An antibody Fv against a DUF3024 domain-containing protein from Desulfuromonadia

The most distinctive residue of this site is an arginine on a beta strand of the target, with a glutamate two positions before it on the same strand. The target is a DUF3024 domain-containing protein from Desulfuromonadia, and the sequence shown may be one domain of it. The binder is an antibody Fv. Structures and outcomes alike were computed, each effect coming from a comparison of predicted interfaces, and nothing was measured.

Target sequence: MELSEFEVKRIEKLFGDFCDKRVPGHWRDKIRVEFRVRGDSVELFESRPLHNDPDSWISTRIARFKKSARNGLWNLYCAGRDAQWQRYAASTPQRDIEALLRIVEQDTIGAFWG
Starting design, heavy chain then light chain: VH: QVQLQESGPGLVKPSETLSLTCTVSGGSISRGNYLWGWIRQPPGKGLEWIGSIYNLVNIYYNPSLKSRVTISVDTSKNQFSLKMNSMTAADTAVYYCARLHDQLFLLLTGNFGLLRDYWGQGTLVTVSS VL: QSALTQPPSVSGAPGQRVAISCTGSSALSGGDFTAHWYQQLPRTAPKLLIYGGSYRPSGVPDRFSGSQSGTSASLVITGLQPEDEADYFCQSWDFSSYRTVFGTGTKVTVL

Modelled complex:
């Protein structure tokens, strides 16, 4: 199930504000937090310049938020091995993606940022 | 629980190359959110950071050592390594490998959660003829 | 700019209070200076003592405390014990170049 245009607009506002808040303006040439909407998913990344080519950026996976076609609930994933996403078992599926974003923001066990 | 162990020669001749390996167990070096680093300590002196790998790709070096240091990773063996050329007596030190968090993540999160560094036990490298 | 300055030594009698300063250059701060503190007992690897300026990992006695302001940090040991005799290092990050920076180190002597 793909996200509606209304859902995408809400997500872009919500995640845009989140990403802008996470990085003070004077550090934006050193690190960024970015998101991408991909079908039924939203993905968060941390990006830094490549050490030997500052015009290229390398991204590290932070979190994935996937909406289930079965029940319309959002599921949260953290970074796993070998470019895989791993279901974040300490969360329960949520109707509102913002509830999962707060879990990522707080990161009480270091599963996302750490 | 993550554990790190240094391995390599304890004695190196002047002008030769030091080669050390850090073997990681209880965790994966492929996790890109950590700094995997080398630190040394001359006898009776302070700690000197040599360099670190971030996200398997970005390698950061101490500028004072950069011209003679290479740090690399082997994900299939879950190891990262240090090579240091042109060794002198001044390079005699205990060499540690470590898993560190960079403080830029700490700044971004605003939450200092329970972060943990892991250090190897250290290996003494003596440079002597 | 990449240095964290500590006094070379401090001393105290058992039961007393000692404090160790750690002062960084303005380049380290970017407005968000954060210090970690390590204890290094003789012939051992450094061990994390205070994290994120003031947080104690599990197993660290509450007689150890940390604080920070601006580009300065302080480690305080109250109720000094003989086993606290060790080297203490602060550590921070150079945000301009992604470098790990260690302090010059402080030897604590218990009289």
């Amino acid at each position: 199930m793909e996200l509606s245009e209304f859902e995408v607009k809400r997500i872009e506002k919500l995640f845009g504000d989140f990403c802008d808040k996470r990085v003070p303006g004077h550090w934006r040439d050193k690190i960024r937090v970015e998101f991408r909407v991909r079908g039924d998913s939203v993905e968060l990344f941390e990006s830094r310049p490549l050490h030997n080519d500052p015009d290229s950026w390398i991204s590290t996976r932070i979190a994935r938020f996937k909406k289930s076609a079965r029940n319309g609930l959002w599921n949260l994933y953290c970074a796993g091995r070998d470019a895989q996403w791993q279901r974040y078992a300490a969360s329960t599926p949520q109707r509102d993606i913002e509830a999962l974003l707060r879990i990522v923001e707080q990161d009480t066990i270091g599963a996302f940022w750490g | 629980q993550v554990q790190l162990q240094e391995s390599g020669p304890g004695l190196v001749k002047p002008s030769e190359t030091l080669s050390l390996t850090c073997t990681v167990s209880g965790g994966s070096i492929s996790r890109g959110n950590y700094l995997w680093g080398w630190i040394r300590q001359p006898p009776g002196k302070g700690l000197e950071w040599i360099g670190s790998i971030y996200n398997l790709v970005n390698i950061y070096y101490n500028p004072s050592l950069k011209s003679r240091v290479t740090i690399s990773v082997d994900t299939s063996k879950n190891q990262f390594s240090l090579k240091m050329n042109s060794m002198t007596a001044a390079d005699t030190a205990v060499y540690y490998c470590a898993r560190l968090h960079d403080q830029l993540f700490l700044l971004l999160t605003g939450n200092f959660g329970l972060l943990r560094d892991y250090w190897g036990q250290g290996t003494l490298v003596t440079v002597s003829s | 700019q990449s240095a964290l300055t500590q006094p070379p030594s401090v001393s105290g009698a058992p039961g007393q209070r000692v404090a160790i300063s750690c002062t960084g250059s303005s380049a380290l701060s970017g407005g968000d200076f954060t210090a970690h503190w390590y204890q290094q007992l003789p012939r051992t690897a450094p061990k994390l003592l205070i994290y994120g300026g003031s947080y104690r990992p599990s197993g660290v006695p509450d007689r150890f405390s940390g604080s920070q302001s601006g580009t300065s940090a302080s480690l305080v040991i109250t109720g000094l014990q003989p086993e606290d005799e060790a080297d203490y290092f602060c550590q921070s990050w150079d945000f301009s170049s992604y470098r790990t920076v260690f302090g010059t180190g402080t030897k604590v002597t218990v009289l």

Residues are numbered sequentially along each chain, not by an antibody scheme. The arginine is Arg48 and the glutamate Glu46. In the starting model, heavy-chain Asp102 in CDR-H3 formed a salt bridge with Arg48, while heavy-chain Tyr54 in CDR-H2 packed on Arg48 and hydrogen-bonded to Glu46. Nearby, heavy-chain Asn58 gripped the target loop at Leu50 and His51. The light chain leaned on Trp27, an exposed aromatic residue on a target helix. Each mutant below was compared with the best design so far.

The first mutant combined heavy-chain D102G with light-chain F95H, in CDR-H3 and CDR-L3. Predicted binding was about the same, and the starting design was kept. Gly102 has no side chain to pair with Arg48, so that salt bridge was gone, whereas His95, still aromatic, kept its packing on Trp27. Heavy-chain Ser30 gained hydrogen bonds to Asp82, and heavy-chain Arg31 gained one to the backbone of Ala79. These new polar contacts may have offset the lost charge pair, but the two substitutions were not separated.

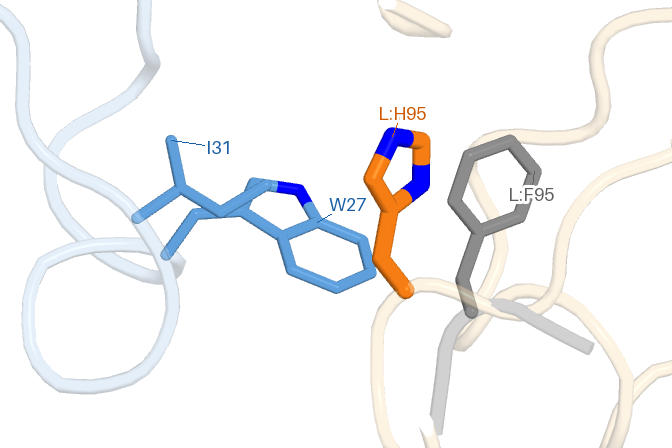
Close-up of light-chain F95H, with the old side chain in gray, the new one in orange and target residues Trp27 and Ile31 in blue. In every panel, a dashed line is a polar contact in that particular model; the text counts only contacts that most of the models share.

Heavy-chain L100M + N111G, both in CDR-H3, came next. This mutant was predicted to bind more tightly than the starting design and became the best design so far. Neither Leu100 nor Met100 had a lasting contact with the target. Asn111 had hydrogen-bonded to the backbone of Gln106, and Gly111 could not, having no side chain. Tyr54 also lost a hydrogen bond to Thr60. The contacts therefore do not explain the gain, which cannot be assigned to either substitution.

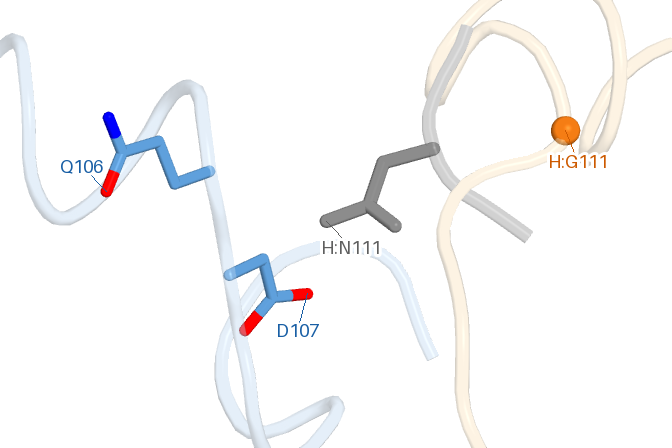
Close-up of heavy-chain N111G, with target residues Gln106 and Asp107.

Four heavy-chain substitutions were then made together: N33R in CDR-H1, and Q103R + T109V + G110K in CDR-H3. The mutant was computed to be favorable, and all four were carried forward. Arg33 replaced a residue that packed on Trp113, but only grazed Thr60, Phe112, Trp113 and Gly114. Arg103 lost the packing of Gln103 on Trp27, Val109 stayed packed on Trp113 as Thr109 had been, and Lys110 just reached Arg22. Ser30 gained a hydrogen bond and packing at Asp82, which may have helped, although the contacts give no full account of the improvement.

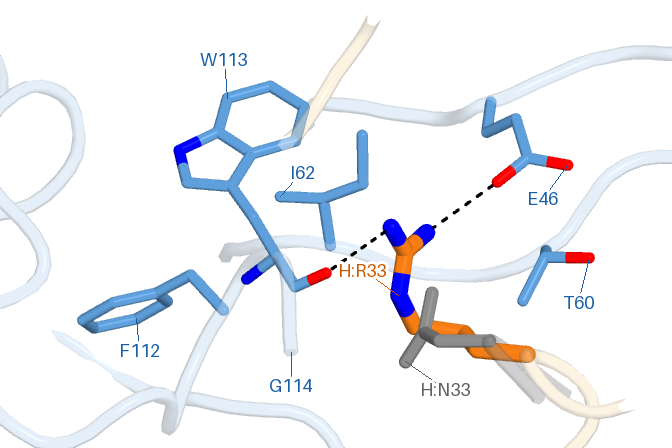
Close-up of heavy-chain N33R, with target residues Glu46, Thr60, Ile62, Phe112, Trp113 and Gly114.

Light-chain D32E, in CDR-L1, was tested alone. It was disfavored by the calculation, and Asp32 was retained. Asp32 had hydrogen-bonded to His26 and Trp27 while packing on Trp27; Glu32 kept only the packing. Both residues are acidic, so the likelier problem is the extra length of glutamate. Heavy-chain Ser30 also lost its contacts with Asp82.

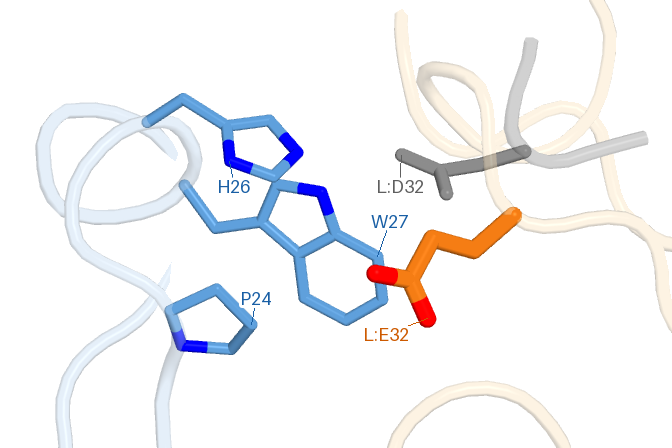
Close-up of light-chain D32E, with target residues Pro24, His26 and Trp27.

Heavy-chain D102T returned to the CDR-H3 position facing Arg48, this time as a single substitution. Predicted binding was far weaker, so Asp102 stayed. The salt bridge disappeared, leaving Thr102 with only a slight touch on Arg48, and Asn58 no longer packed on Ile58. Threonine is uncharged, and the loss of a negative partner for Arg48 probably accounts for much of the drop.

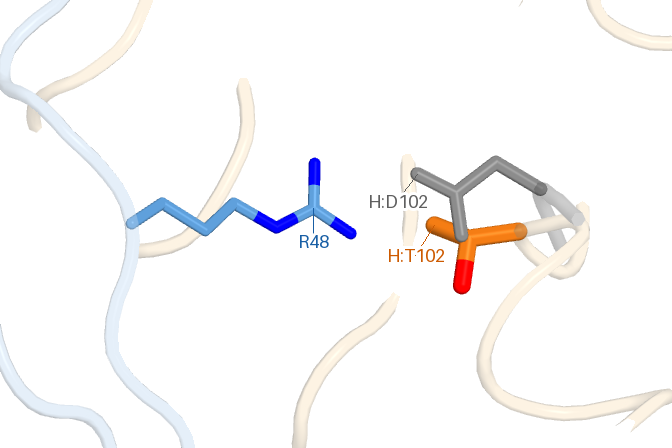
Close-up of heavy-chain D102T, the old binder laid onto the new pose, with target residue Arg48.

The next mutant carried heavy-chain Y54K in CDR-H2 and L107V in CDR-H3. It was predicted to bind much more weakly and was dropped. Tyr54 had hydrogen-bonded to Glu46 and packed on Arg48; Lys54 still packed on Arg48 but lost the hydrogen bond and brought a second positive charge close to it. That repulsion is a plausible cause. Val107 kept the packing of Leu107 on Trp27 and added Val23, while Arg33 gained hydrogen bonds to the backbones of Arg61 and Phe112. Ser30 lost Asp82, and Asn55 lost its hydrogen bond to the backbone of Ser59.

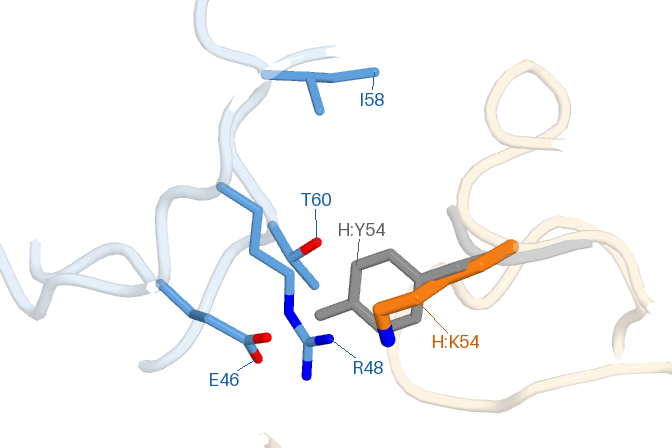
Close-up of heavy-chain Y54K, with target residues Glu46, Arg48, Ile58 and Thr60.

Heavy-chain Y54R was paired with light-chain Y98H, in CDR-L3. The pair was computed to be strongly unfavorable, and neither substitution was kept. Arg54 did form a salt bridge with Glu46 and packed on Arg48, but it also set like charges side by side, which may have cost more than the new pairing returned. His98 lost the packing of Tyr98 on Lys30, and Asn58 lost its packing on Ile58. The share of each substitution is unknown.

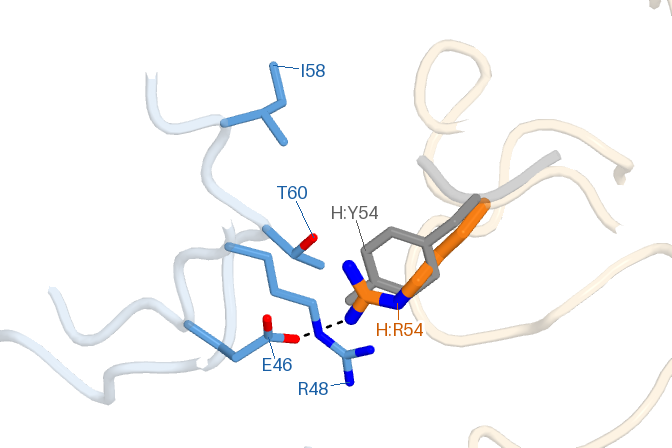
Close-up of heavy-chain Y54R, with target residues Glu46, Arg48, Ile58 and Thr60.

Heavy-chain N58H, in CDR-H2, was a single substitution. Predicted binding was weaker, and Asn58 remained. Asn58 had made hydrogen bonds to the backbones of Pro49 and His51 and to the His51 side chain, and had packed on Leu50, His51 and Ile58. His58 packed on Arg48 instead. Arg33 picked up hydrogen bonds to Thr60 and to the backbones of Arg61 and Phe112, but Ser30 lost Asp82 and Asn55 lost its packing on Ile58. The larger histidine ring probably could not take the place of the compact amide.

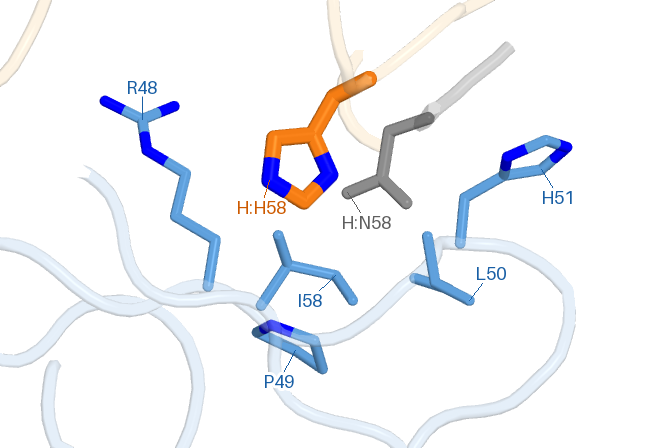
Close-up of heavy-chain N58H, with target residues Arg48, Pro49, Leu50, His51 and Ile58.

Heavy-chain N58P tried the same position with proline. The calculation put it far below the best design so far, which stood unchanged. Pro58 had no lasting contact with the target, so the whole set made by Asn58 was lost. Heavy-chain Ile59 gained packing on Leu50, while Ser30 lost Asp82 and Asn55 lost its hydrogen bond to Thr60. Proline's nonpolar side chain cannot form the hydrogen bonds that asparagine made, which fits the result.

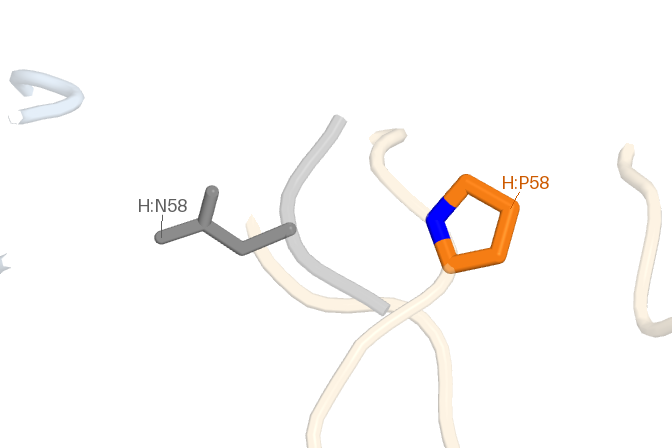
Close-up of heavy-chain N58P, the old binder laid onto the new pose, with no target residue close enough to be drawn.

Heavy-chain L107S + L108M changed two neighboring leucines in CDR-H3. Together they were predicted to weaken binding greatly, and both leucines were kept. Ser107 lost the packing of Leu107 on Trp27. Leu108 had made a backbone hydrogen bond to Arg22 and packed on Arg22, Val23 and Trp113; Met108 packed only on Lys21 and Arg22. Ser30 also lost its packing on Asp82. Small, polar serine is a poor match for an aromatic surface, though the pair leaves its share unresolved.

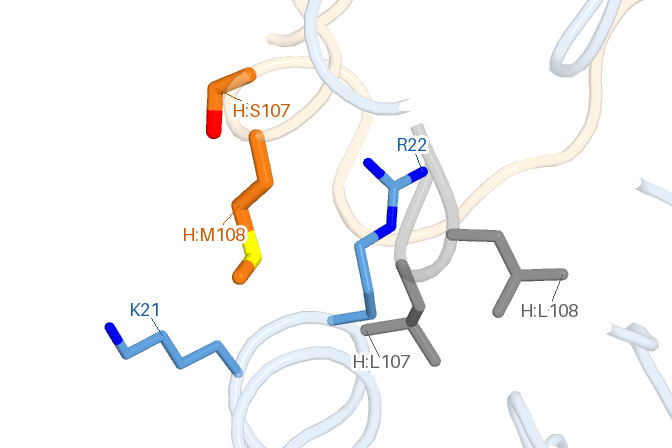
Close-up of heavy-chain L107S and L108M, the old binder laid onto the new pose, with target residues Lys21 and Arg22.

Another mutant held four heavy-chain substitutions: G32F in CDR-H1, N55F in CDR-H2, and L107Y + L108R in CDR-H3. Its predicted binding was far weaker, and none was carried forward. Gly32 had only brushed Thr60, but Asn55 had packed on Ile58 and hydrogen-bonded to Thr60 and the backbone of Ser59, and the two leucines had the contacts described above. The model could not place any of the four new side chains reliably, so the reason remains open.

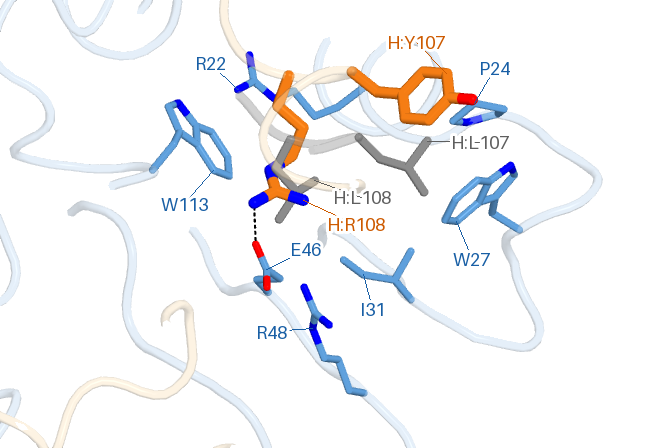
Close-up of heavy-chain L107Y and L108R, with target residues Arg22, Pro24, Trp27, Ile31, Glu46, Arg48 and Trp113.

Heavy-chain S28A + V57P + L114I, from CDR-H1, CDR-H2 and CDR-H3, were joined with light-chain D32E. This mutant was strongly disfavored by the calculation, and the best design so far was unchanged. Ala28 packed on Arg81, where Ser28 had touched Arg81 and Asp82 lightly. Pro57 lost Val57's backbone hydrogen bond to His51 and exchanged packing on Ile58 for Leu50. Ile114, like Leu114, made only slight contacts. Glu32 kept a hydrogen bond to His26 and packing on Trp27 but lost its hydrogen bond to Trp27. Ser30 lost Asp82, and Asn55 lost the Ser59 backbone, while Arg33 gained the Phe112 backbone. D32E had been unfavorable alone; the rest of the drop cannot be divided.

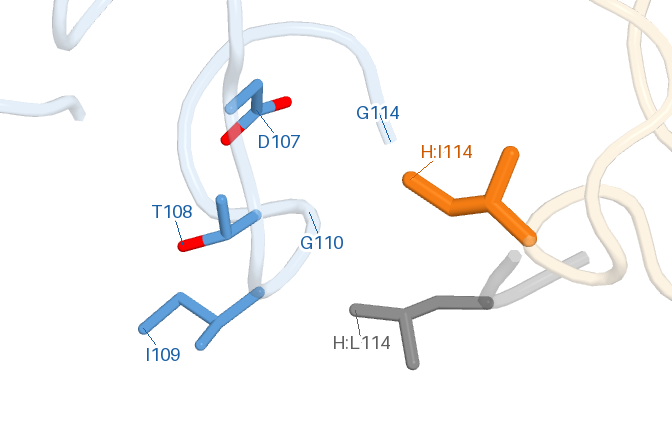
Close-up of heavy-chain L114I, with target residues Asp107, Thr108, Ile109, Gly110 and Gly114.

Heavy-chain G111N put asparagine back at CDR-H3 position 111. It was favored by the calculation and became the best design so far. Gly111 had no lasting contact, whereas Asn111 hydrogen-bonded to the backbone of Thr108, not that of Gln106 as in the starting design. Arg103 now packed on Trp27 and Leu108 on Val33, although Ser30 lost packing on Asp82, and Phe105 and Val109 lost theirs on Trp113. The regained polar side chain is a likely contributor.

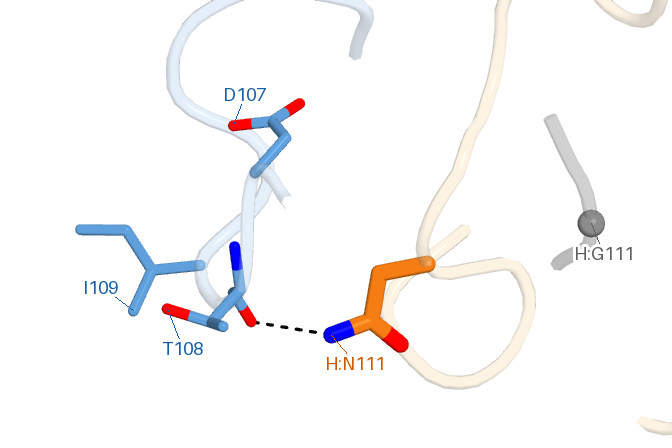
Close-up of heavy-chain G111N, the old binder laid onto the new pose, with target residues Asp107, Thr108 and Ile109.

Heavy-chain R33P + Y54L were combined with light-chain D32Y + Y98I. The mutant was predicted to bind far more weakly, and all four were discarded. Arg33 had by then formed a salt bridge with Glu46, a hydrogen bond to the Trp113 backbone and packing on Glu46, Thr60 and Trp113, despite lying near Arg48. Tyr54 had hydrogen-bonded to Glu46 and Arg48, and light-chain Asp32 to Trp27; light-chain Tyr98 had made only light contact with Lys30 and Pro49. None of the replacements was placed reliably. Losing the charge of Arg33 opposite Glu46 may have mattered, but no single substitution can be blamed.

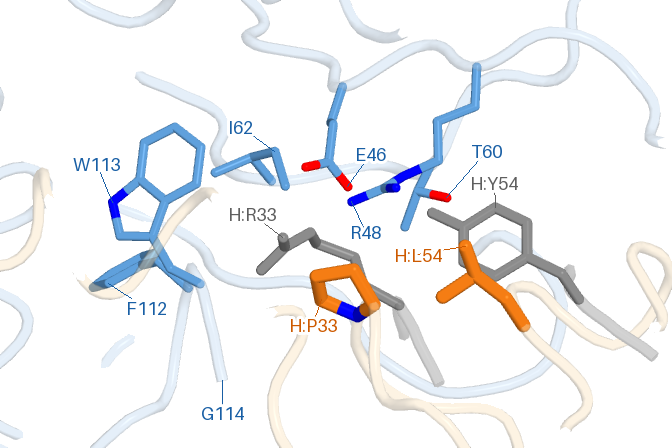
Close-up of heavy-chain R33P and Y54L, with target residues Glu46, Arg48, Thr60, Ile62, Phe112, Trp113 and Gly114.

The best design overall was the G111N mutant, predicted to bind far more tightly than the starting design. It differs from the start by heavy-chain N33R + L100M + Q103R + T109V + G110K, with position 111 back to asparagine.

Final design, heavy chain then light chain: VH: QVQLQESGPGLVKPSETLSLTCTVSGGSISRGRYLWGWIRQPPGKGLEWIGSIYNLVNIYYNPSLKSRVTISVDTSKNQFSLKMNSMTAADTAVYYCARMHDRLFLLLVKNFGLLRDYWGQGTLVTVSS VL: QSALTQPPSVSGAPGQRVAISCTGSSALSGGDFTAHWYQQLPRTAPKLLIYGGSYRPSGVPDRFSGSQSGTSASLVITGLQPEDEADYFCQSWDFSSYRTVFGTGTKVTVL

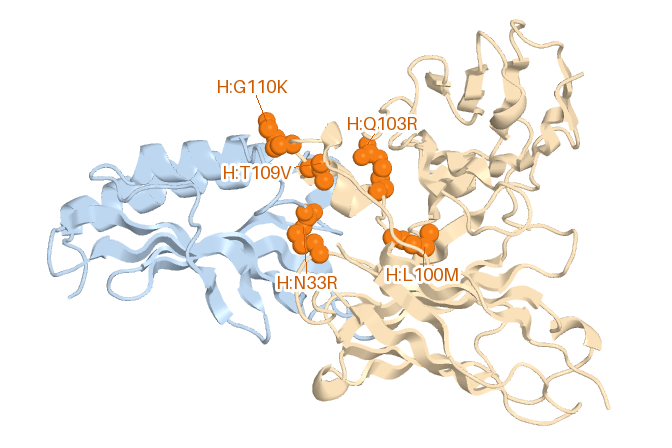
The whole final complex, with the target in pale blue, the binder in pale orange and the side chains that differ from the start as orange spheres.

For this target, the predictions favor a binder that answers the charges on the strand and fits the loop beside it. Opposite Arg48, they favor an acid at heavy-chain 102: threonine alone was far worse, although glycine, paired with F95H in the starting design, made little difference. At heavy-chain 54 they favor tyrosine; lysine, arginine and leucine all appeared in much weaker mutants, always with other changes, and added positive charge near Arg48 is best avoided. Arginine at heavy-chain 33 can pair with Glu46, though its benefit was never isolated. The clearest case is heavy-chain 58, where asparagine suits the loop from Pro49 to His51, and both histidine and proline lost out alone. Around Trp27, the predictions favor light-chain Asp32 over the longer glutamate, and probably nonpolar side chains at heavy-chain 107 and 108, where changes were only tested in combination. At heavy-chain 111, asparagine was favored in the later design, but glycine had arrived in an earlier improved pair, so that preference may depend on the surrounding loop.